Interviewer: The target is a bacterial pyridoxamine 5'-phosphate oxidase N-terminal domain-containing protein.

Target sequence: MEKLTLETKKILNERFNKDSIIALATVQDGMPYVRNVNGFYEDSSFYVITYALSNKMKQIEKSPYVAISGDWFTAHGKGVNLGWFCADKNRNIAKKLREAFKEWIDNGHNNFDDENTCILRIELTDGVLFSHGTRYDIDFCDKSC

Starting minibinder: MDLAAMSVEELQQLYREKLEEYMRVIGGETEQHRKVMAAIGSGTREQLEEGLRSLTRALLIFQ

Predicted starting complex, target first:
Amino acid sequence: MEKLTLETKKILNERFNKDSIIALATVQDGMPYVRNVNGFYEDSSFYVITYALSNKMKQIEKSPYVAISGDWFTAHGKGVNLGWFCADKNRNIAKKLREAFKEWIDNGHNNFDDENTCILRIELTDGVLFSHGTRYDIDFCDKSC
Amino acid sequence: MDLAAMSVEELQQLYREKLEEYMRVIGGETEQHRKVMAAIGSGTREQLEEGLRSLTRALLIFQ
């Protein structure tokens, strides 16, 4: 397992530092659950606009260790509920999410005034990335790069 | 589901069904939801497909 390199950082940003549908797996009572989410990658984390009362968020509250799958990439992570999308502390990331998701986010269906509309941060721990026939086993927790 | 293979009438019906699902999930309807529902019957194919794609992405919030 290798620490996050400049090359793997570049590949992850090219694939996922944008509007990305990823699969998110959670656990409840030893049983895996999985669904698609609207994701955005930045700095070894995925950010997801989600709903605090959803099954995924209740499951993460009790068992925060999760997995994700995307374009030739799988990873483990820890889910952290950052709270209301419009909270002052979320101002910078919410602006980035609005830009990334601009093709659908302001179509009249979302209620950002609802305090249950929240941001889930998935802090990645380890993953596997494939690019041009090369496999990278990545340790996201190593800060020595 | 292939939206391009559906008729306009099928797109309209699917959009109404998805919007009703969304309103059930949030526990009510807003003024904007009422406006969208009223406009489905007069939407172009492009408007219906875009609205369906957008609503489907928004529904992922609750899964």

Designer: All structures and mutation effects here are computed predictions, not measurements.

Interviewer: The first step mutates the binder's Leu55 to Ala and Arg57 to Val. What happens?

Designer: Predicted affinity falls sharply, so the start remains the current lead. Both sit in helix 3, where Leu55 rests against target His109. Arg57 forms a salt bridge with target Asp19, hydrogen-bonds to its Asn38 and lies against its Ile21 and Trp104. The variant cannot be placed reliably, plausibly because valine lacks arginine's charge and reach.

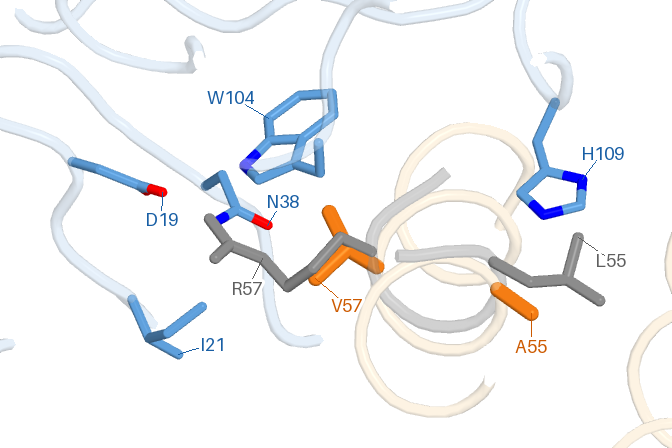
Arg57 to Val and Leu55 to Ala near target Asp19, Trp104 and His109, with old side chains gray, new ones orange and target residues blue. These views use one predicted model apiece and draw its polar contacts as dashes; the text goes by what most predictions agree on, which may be fewer bonds.

Interviewer: What about Leu19 to His with Gln63 to Arg?

Designer: Predicted binding is much weaker, with no dependable pose. In the current lead, Leu19 of helix 1 grazes target His109, and the terminal Gln63 touches target Arg35. Two neighboring arginines might repel, though neither mutation is isolated.

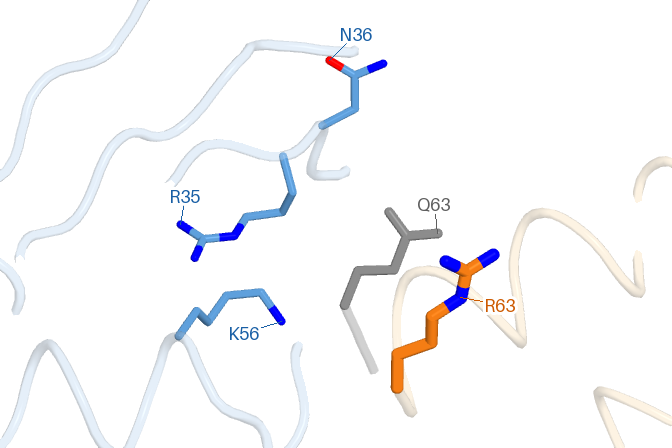
Gln63 to Arg, overlaid on the earlier pose, near target Arg35 and Lys56.

Interviewer: And Arg57 to Met with Ile61 to Val?

Designer: The calculation strongly disfavors them and leaves the placement uncertain. Methionine is long but cannot form the salt bridge. Ile61, in helix 3, nestles against target Ile49, Thr50 and Tyr51, while its backbone hydrogen-bonds to target Thr50, Tyr51 and Lys56. The smaller valine may fill that site less well.

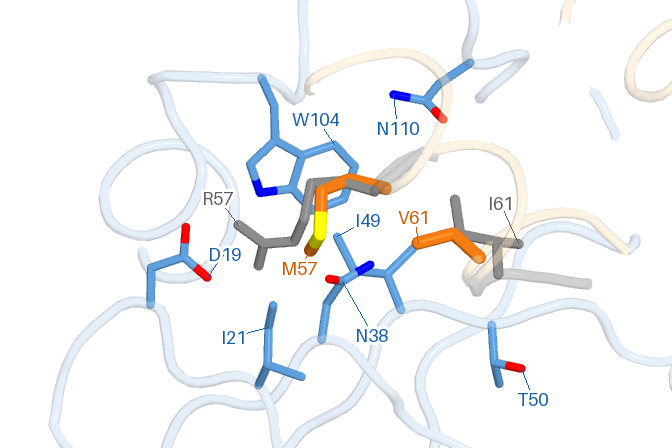
Ile61 to Val and Arg57 to Met, overlaid on the earlier pose, near target Asp19, Ile49 and Thr50.

Interviewer: How do Tyr22 to Ile and Leu55 to Thr fare?

Designer: Predicted affinity is about unchanged, and the current lead stays. In helix 1, Ile22 still touches target His109 but loses tyrosine's hydrogen bond to its backbone. Thr55 trades packing for a hydrogen bond to that histidine, and binder Val36 now touches it too, so gains may offset losses.

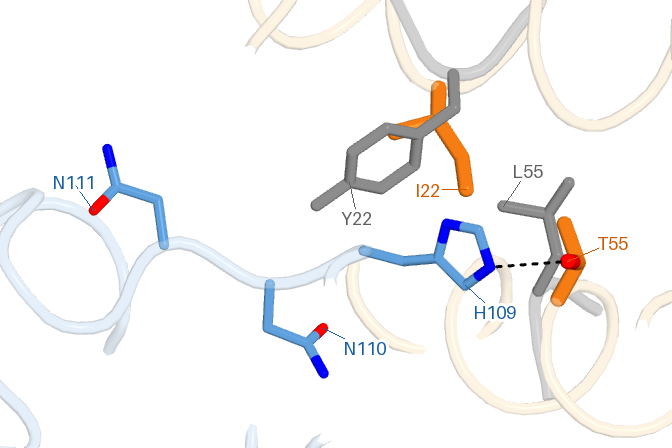
Tyr22 to Ile and Leu55 to Thr near target His109 and Asn110.

Interviewer: Suppose we combine Leu19 to Asn, Leu55 to Tyr and Leu60 to Glu.

Designer: That is predicted to weaken binding greatly, and no clear pose emerges. Leu60, in helix 3, lies along the target strand carrying Asn36, Val37 and Asn38. Burying a charge there could be costly, as could crowding target His109 with tyrosine.

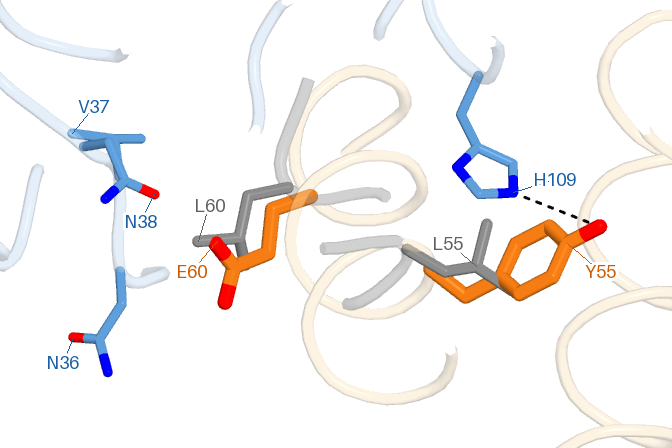
Leu60 to Glu and Leu55 to Tyr near target Asn36, Val37, Asn38 and His109.

Interviewer: What follows from Tyr15 to Thr and Ser54 to Leu?

Designer: Predicted affinity falls, and the pose becomes uncertain. Tyr15, in helix 1, only brushes target His109. Ser54, in helix 3, fits against target Trp104 and Asn107, hydrogen-bonding to the latter through its backbone. Leucine may be too bulky there.

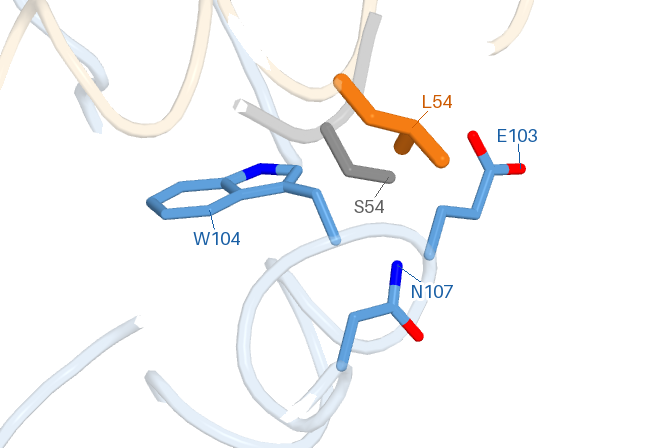
Ser54 to Leu near target Glu103, Trp104 and Asn107.

Interviewer: And Tyr15 to Leu with Arg57 to Thr?

Designer: Predicted binding is far weaker, without a trustworthy pose. Threonine is polar but short and uncharged. Val, Met and Thr at 57 all accompany large losses, suggesting that arginine matters, although each comes with another mutation.

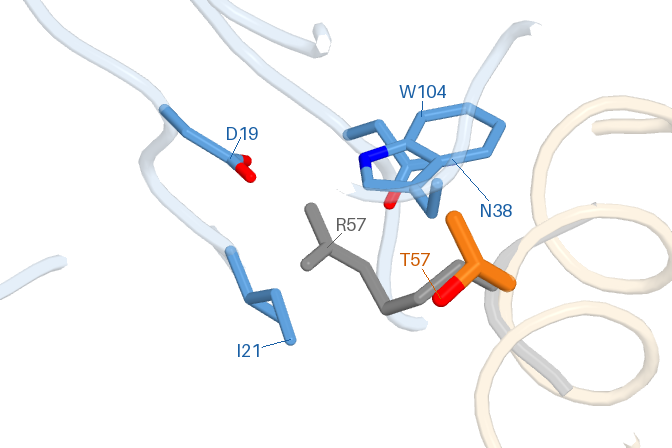
Arg57 to Thr, overlaid on the earlier pose, near target Asp19, Asn38 and Trp104.

Interviewer: This step takes Leu60 to Arg, Phe62 to Tyr and Gln63 to Glu.

Designer: It is heavily disfavored by the calculation. Originally, Leu60 covers the target strand, Phe62 in helix 3 leans on target Tyr51, and Gln63 meets target Arg35. The new contacts are unresolved, but a charge again replaces the nonpolar side chain at 60.

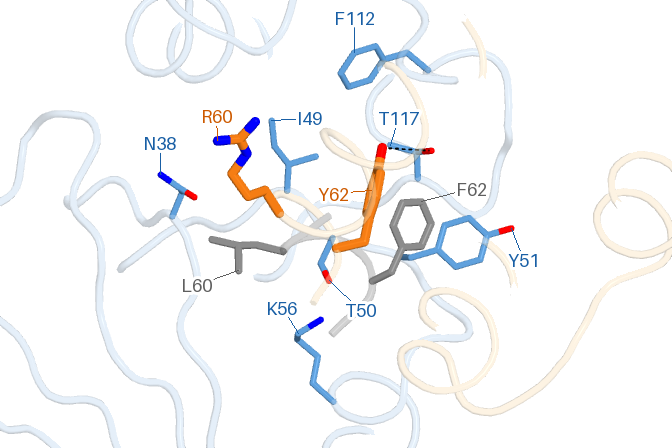
Phe62 to Tyr and Leu60 to Arg near target Asn38, Tyr51 and Lys56.

Interviewer: What of Leu19 to Ile and Ser54 to Phe?

Designer: Predicted affinity falls steeply, and the binder has no convincing placement. Like leucine, phenylalanine may overfill the space serine occupies beside target Trp104 and Asn107, though the mutation at 19 could contribute.

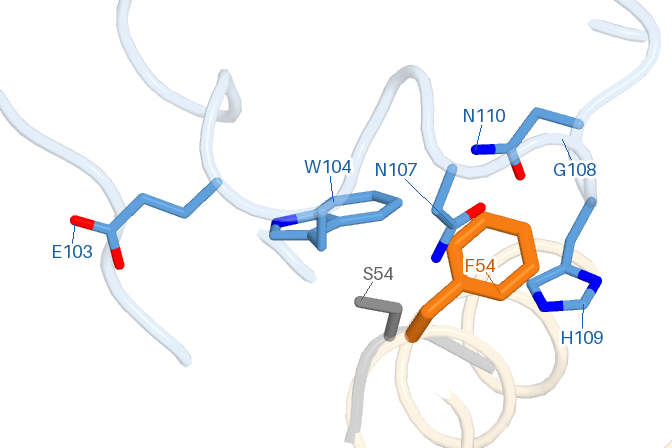
Ser54 to Phe, overlaid on the earlier pose, near target Trp104 and Asn107.

Interviewer: How about His33 to Ser and Leu52 to Ile?

Designer: Predicted binding is stronger, and this becomes the current lead. His33, in helix 2, skims target Gly108 and His109, whereas Ser33 makes no lasting contact. Neither does either residue at 52, in helix 3. Binder Gln32, however, gains a hydrogen bond to the backbone of target Asn107, so the benefit may be indirect.

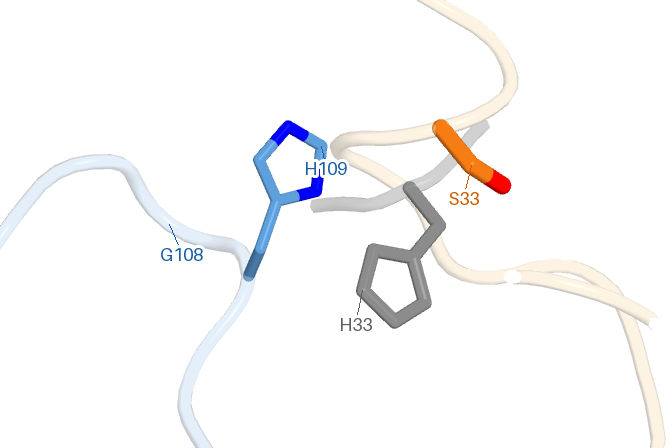
His33 to Ser near target Gly108 and His109.

Interviewer: On that lead, what do Gly43 to Met, Glu50 to Lys and Ala58 to Asn do?

Designer: Predicted affinity rises sharply, and all three carry forward. Met43, in a loop, stays off the target, and Lys50 loses glutamate's faint contact with target Glu103. In helix 3, where Ala58 hardly reaches the target, Asn58 presses on target Trp104 and His109 and hydrogen-bonds to target Asn107 and Asn110. That polar fit is the likeliest explanation, though it is not isolated. Binder Ser54 meanwhile loses its backbone hydrogen bond.

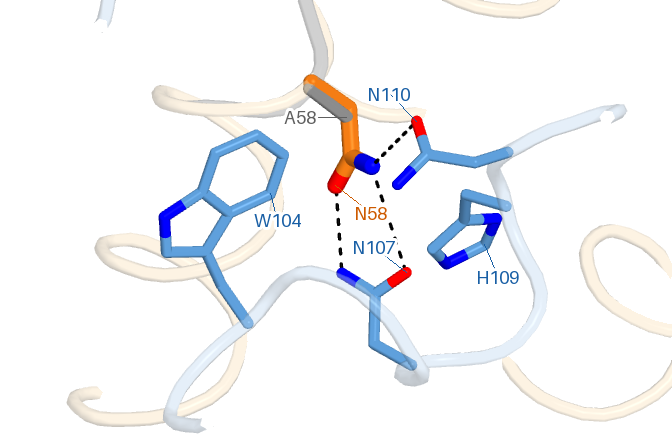
Ala58 to Asn near target Trp104, Asn107, His109 and Asn110.

Interviewer: Next come Thr44 to Ser, Leu60 to Arg and Gln63 to Glu.

Designer: Together they are predicted to weaken binding severely, leaving no reliable pose. Thr44, in a loop, has no stable target contact, and Gln63 still meets target Arg35. The current lead's Leu60 touches target Ile21 as well as Asn36 through Asn38, a partly nonpolar patch that probably suits arginine poorly.

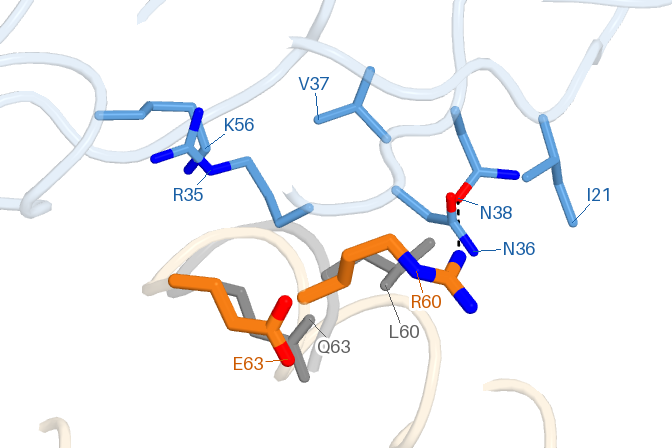
Leu60 to Arg and Gln63 to Glu near target Ile21, Arg35 and Val37.

Interviewer: And Tyr22 to Arg with Ser33 to Thr?

Designer: The calculation strongly disfavors the pair. Yet Arg22 keeps both the packing against target His109 and the hydrogen bond to its backbone, while position 33 loses only a glancing touch. The contacts don't explain this result.

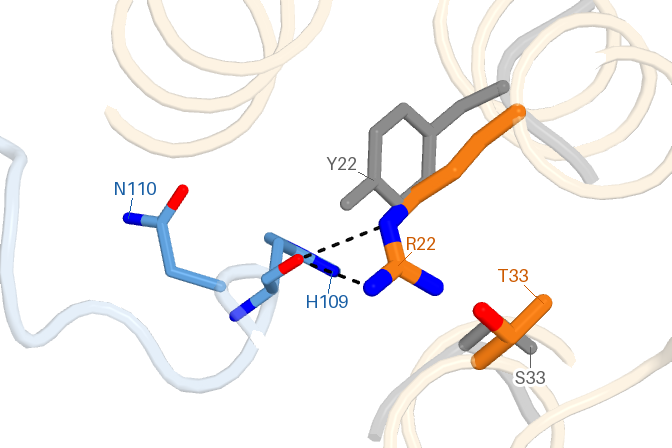
Tyr22 to Arg and Ser33 to Thr near target His109 and Asn110.

Interviewer: What happens with Gln32 to His and Asn58 to Thr?

Designer: They are predicted to strengthen binding, and both join the current lead. Like glutamine, His32 bonds to the backbone of target Asn107 and touches target Gly108 and His109. Thr58 keeps the hydrogen bonds to target Asn107 and Asn110 and stays against His109, while its other packing shifts from target Trp104 to Asn110. Binder Ser54 regains its backbone bond to target Asn107. The fit along this target loop may be better, with either mutation responsible.

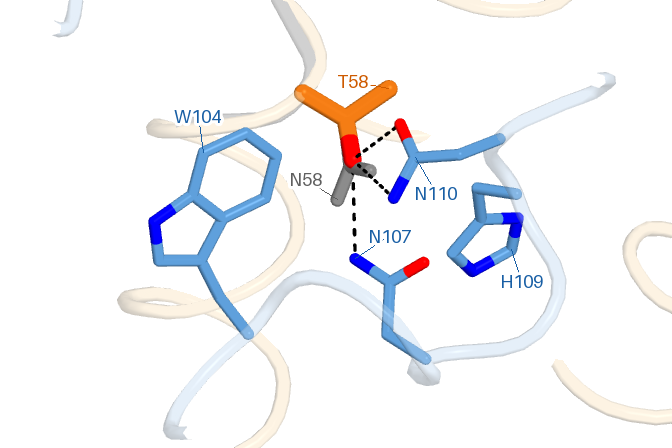
Asn58 to Thr near target Trp104, Asn107, His109 and Asn110.

Interviewer: Consider Thr58 to Ser, Ile61 to Phe and Gln63 to Glu.

Designer: Predicted binding holds about level, so the current lead stands. Ser58 keeps the hydrogen bonds but loses the packing. Phe61 retains the backbone bonds and swaps packing against target Tyr51 for Asn110. Glu63 still touches target Arg35 and adds a backbone bond to target Lys56. Its tolerance here points toward Arg60 as the trouble in the earlier steps containing both.

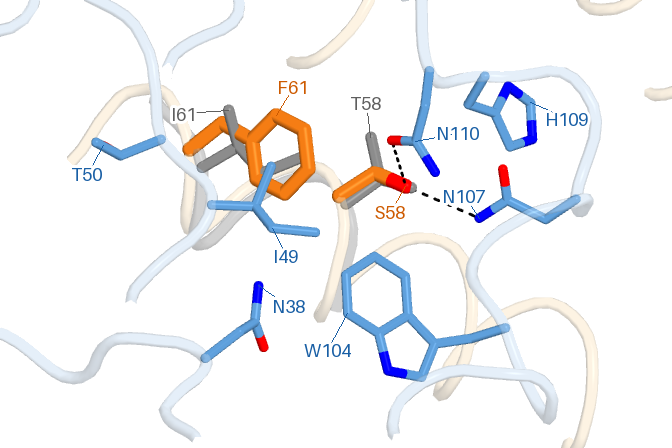
Ile61 to Phe and Thr58 to Ser near target Ile49, Trp104, Asn107 and Asn110.

Interviewer: What about Tyr22 to Arg with Leu60 to Phe?

Designer: Predicted affinity falls a long way, and the pose is unresolved. Phenylalanine may be too large for leucine's place against target Ile21 and Val37. But arginine replacing Tyr22, beside target His109, also features in an earlier large loss, so the cause is ambiguous.

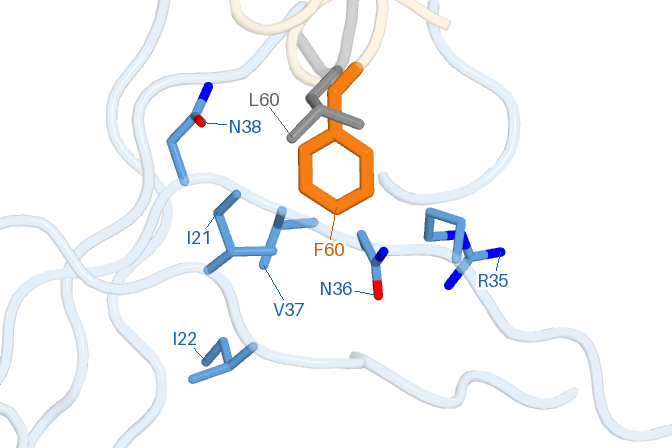
Leu60 to Phe, overlaid on the earlier pose, near target Ile21, Val37 and Asn38.

Interviewer: Which design ranks highest overall?

Designer: The current lead, with predicted binding far stronger than the start's. It carries Gln32 to His, His33 to Ser, Gly43 to Met, Glu50 to Lys, Leu52 to Ile and Ala58 to Thr.

Its sequence: MDLAAMSVEELQQLYREKLEEYMRVIGGETEHSRKVMAAIGSMTREQLEKGIRSLTRTLLIFQ

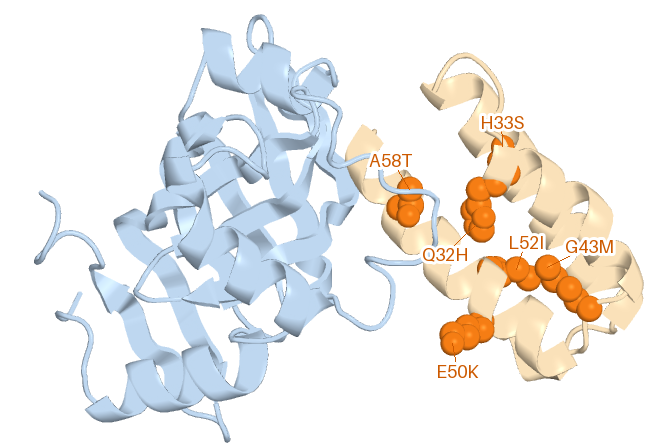
The final complex, with the target pale blue, the binder pale orange and side chains that differ from the start as orange spheres.

Interviewer: So what does this target want from a binder?

Designer: The predictions favor an interface carried mainly by helix 3, though the mutations come in groups, so each preference is inferred. They favor arginine at 57 to pair with target Asp19, leucine at 60 against target Ile21 and Asn36 through Asn38, and a sizable nonpolar residue at 61, Ile or perhaps Phe, whose backbone bonds to target Thr50, Tyr51 and Lys56.

Along the target loop from Trp104 to Asn110, they favor a small residue at 54 and a compact hydrogen-bonding one, such as Thr or Asn, at 58. Binder positions 22, 32 and 55 surround target His109 and allow some variety. The calculation disfavors designs that lose Arg57, put bulk at 54, place a charge or a ring at 60, or carry arginine at 22.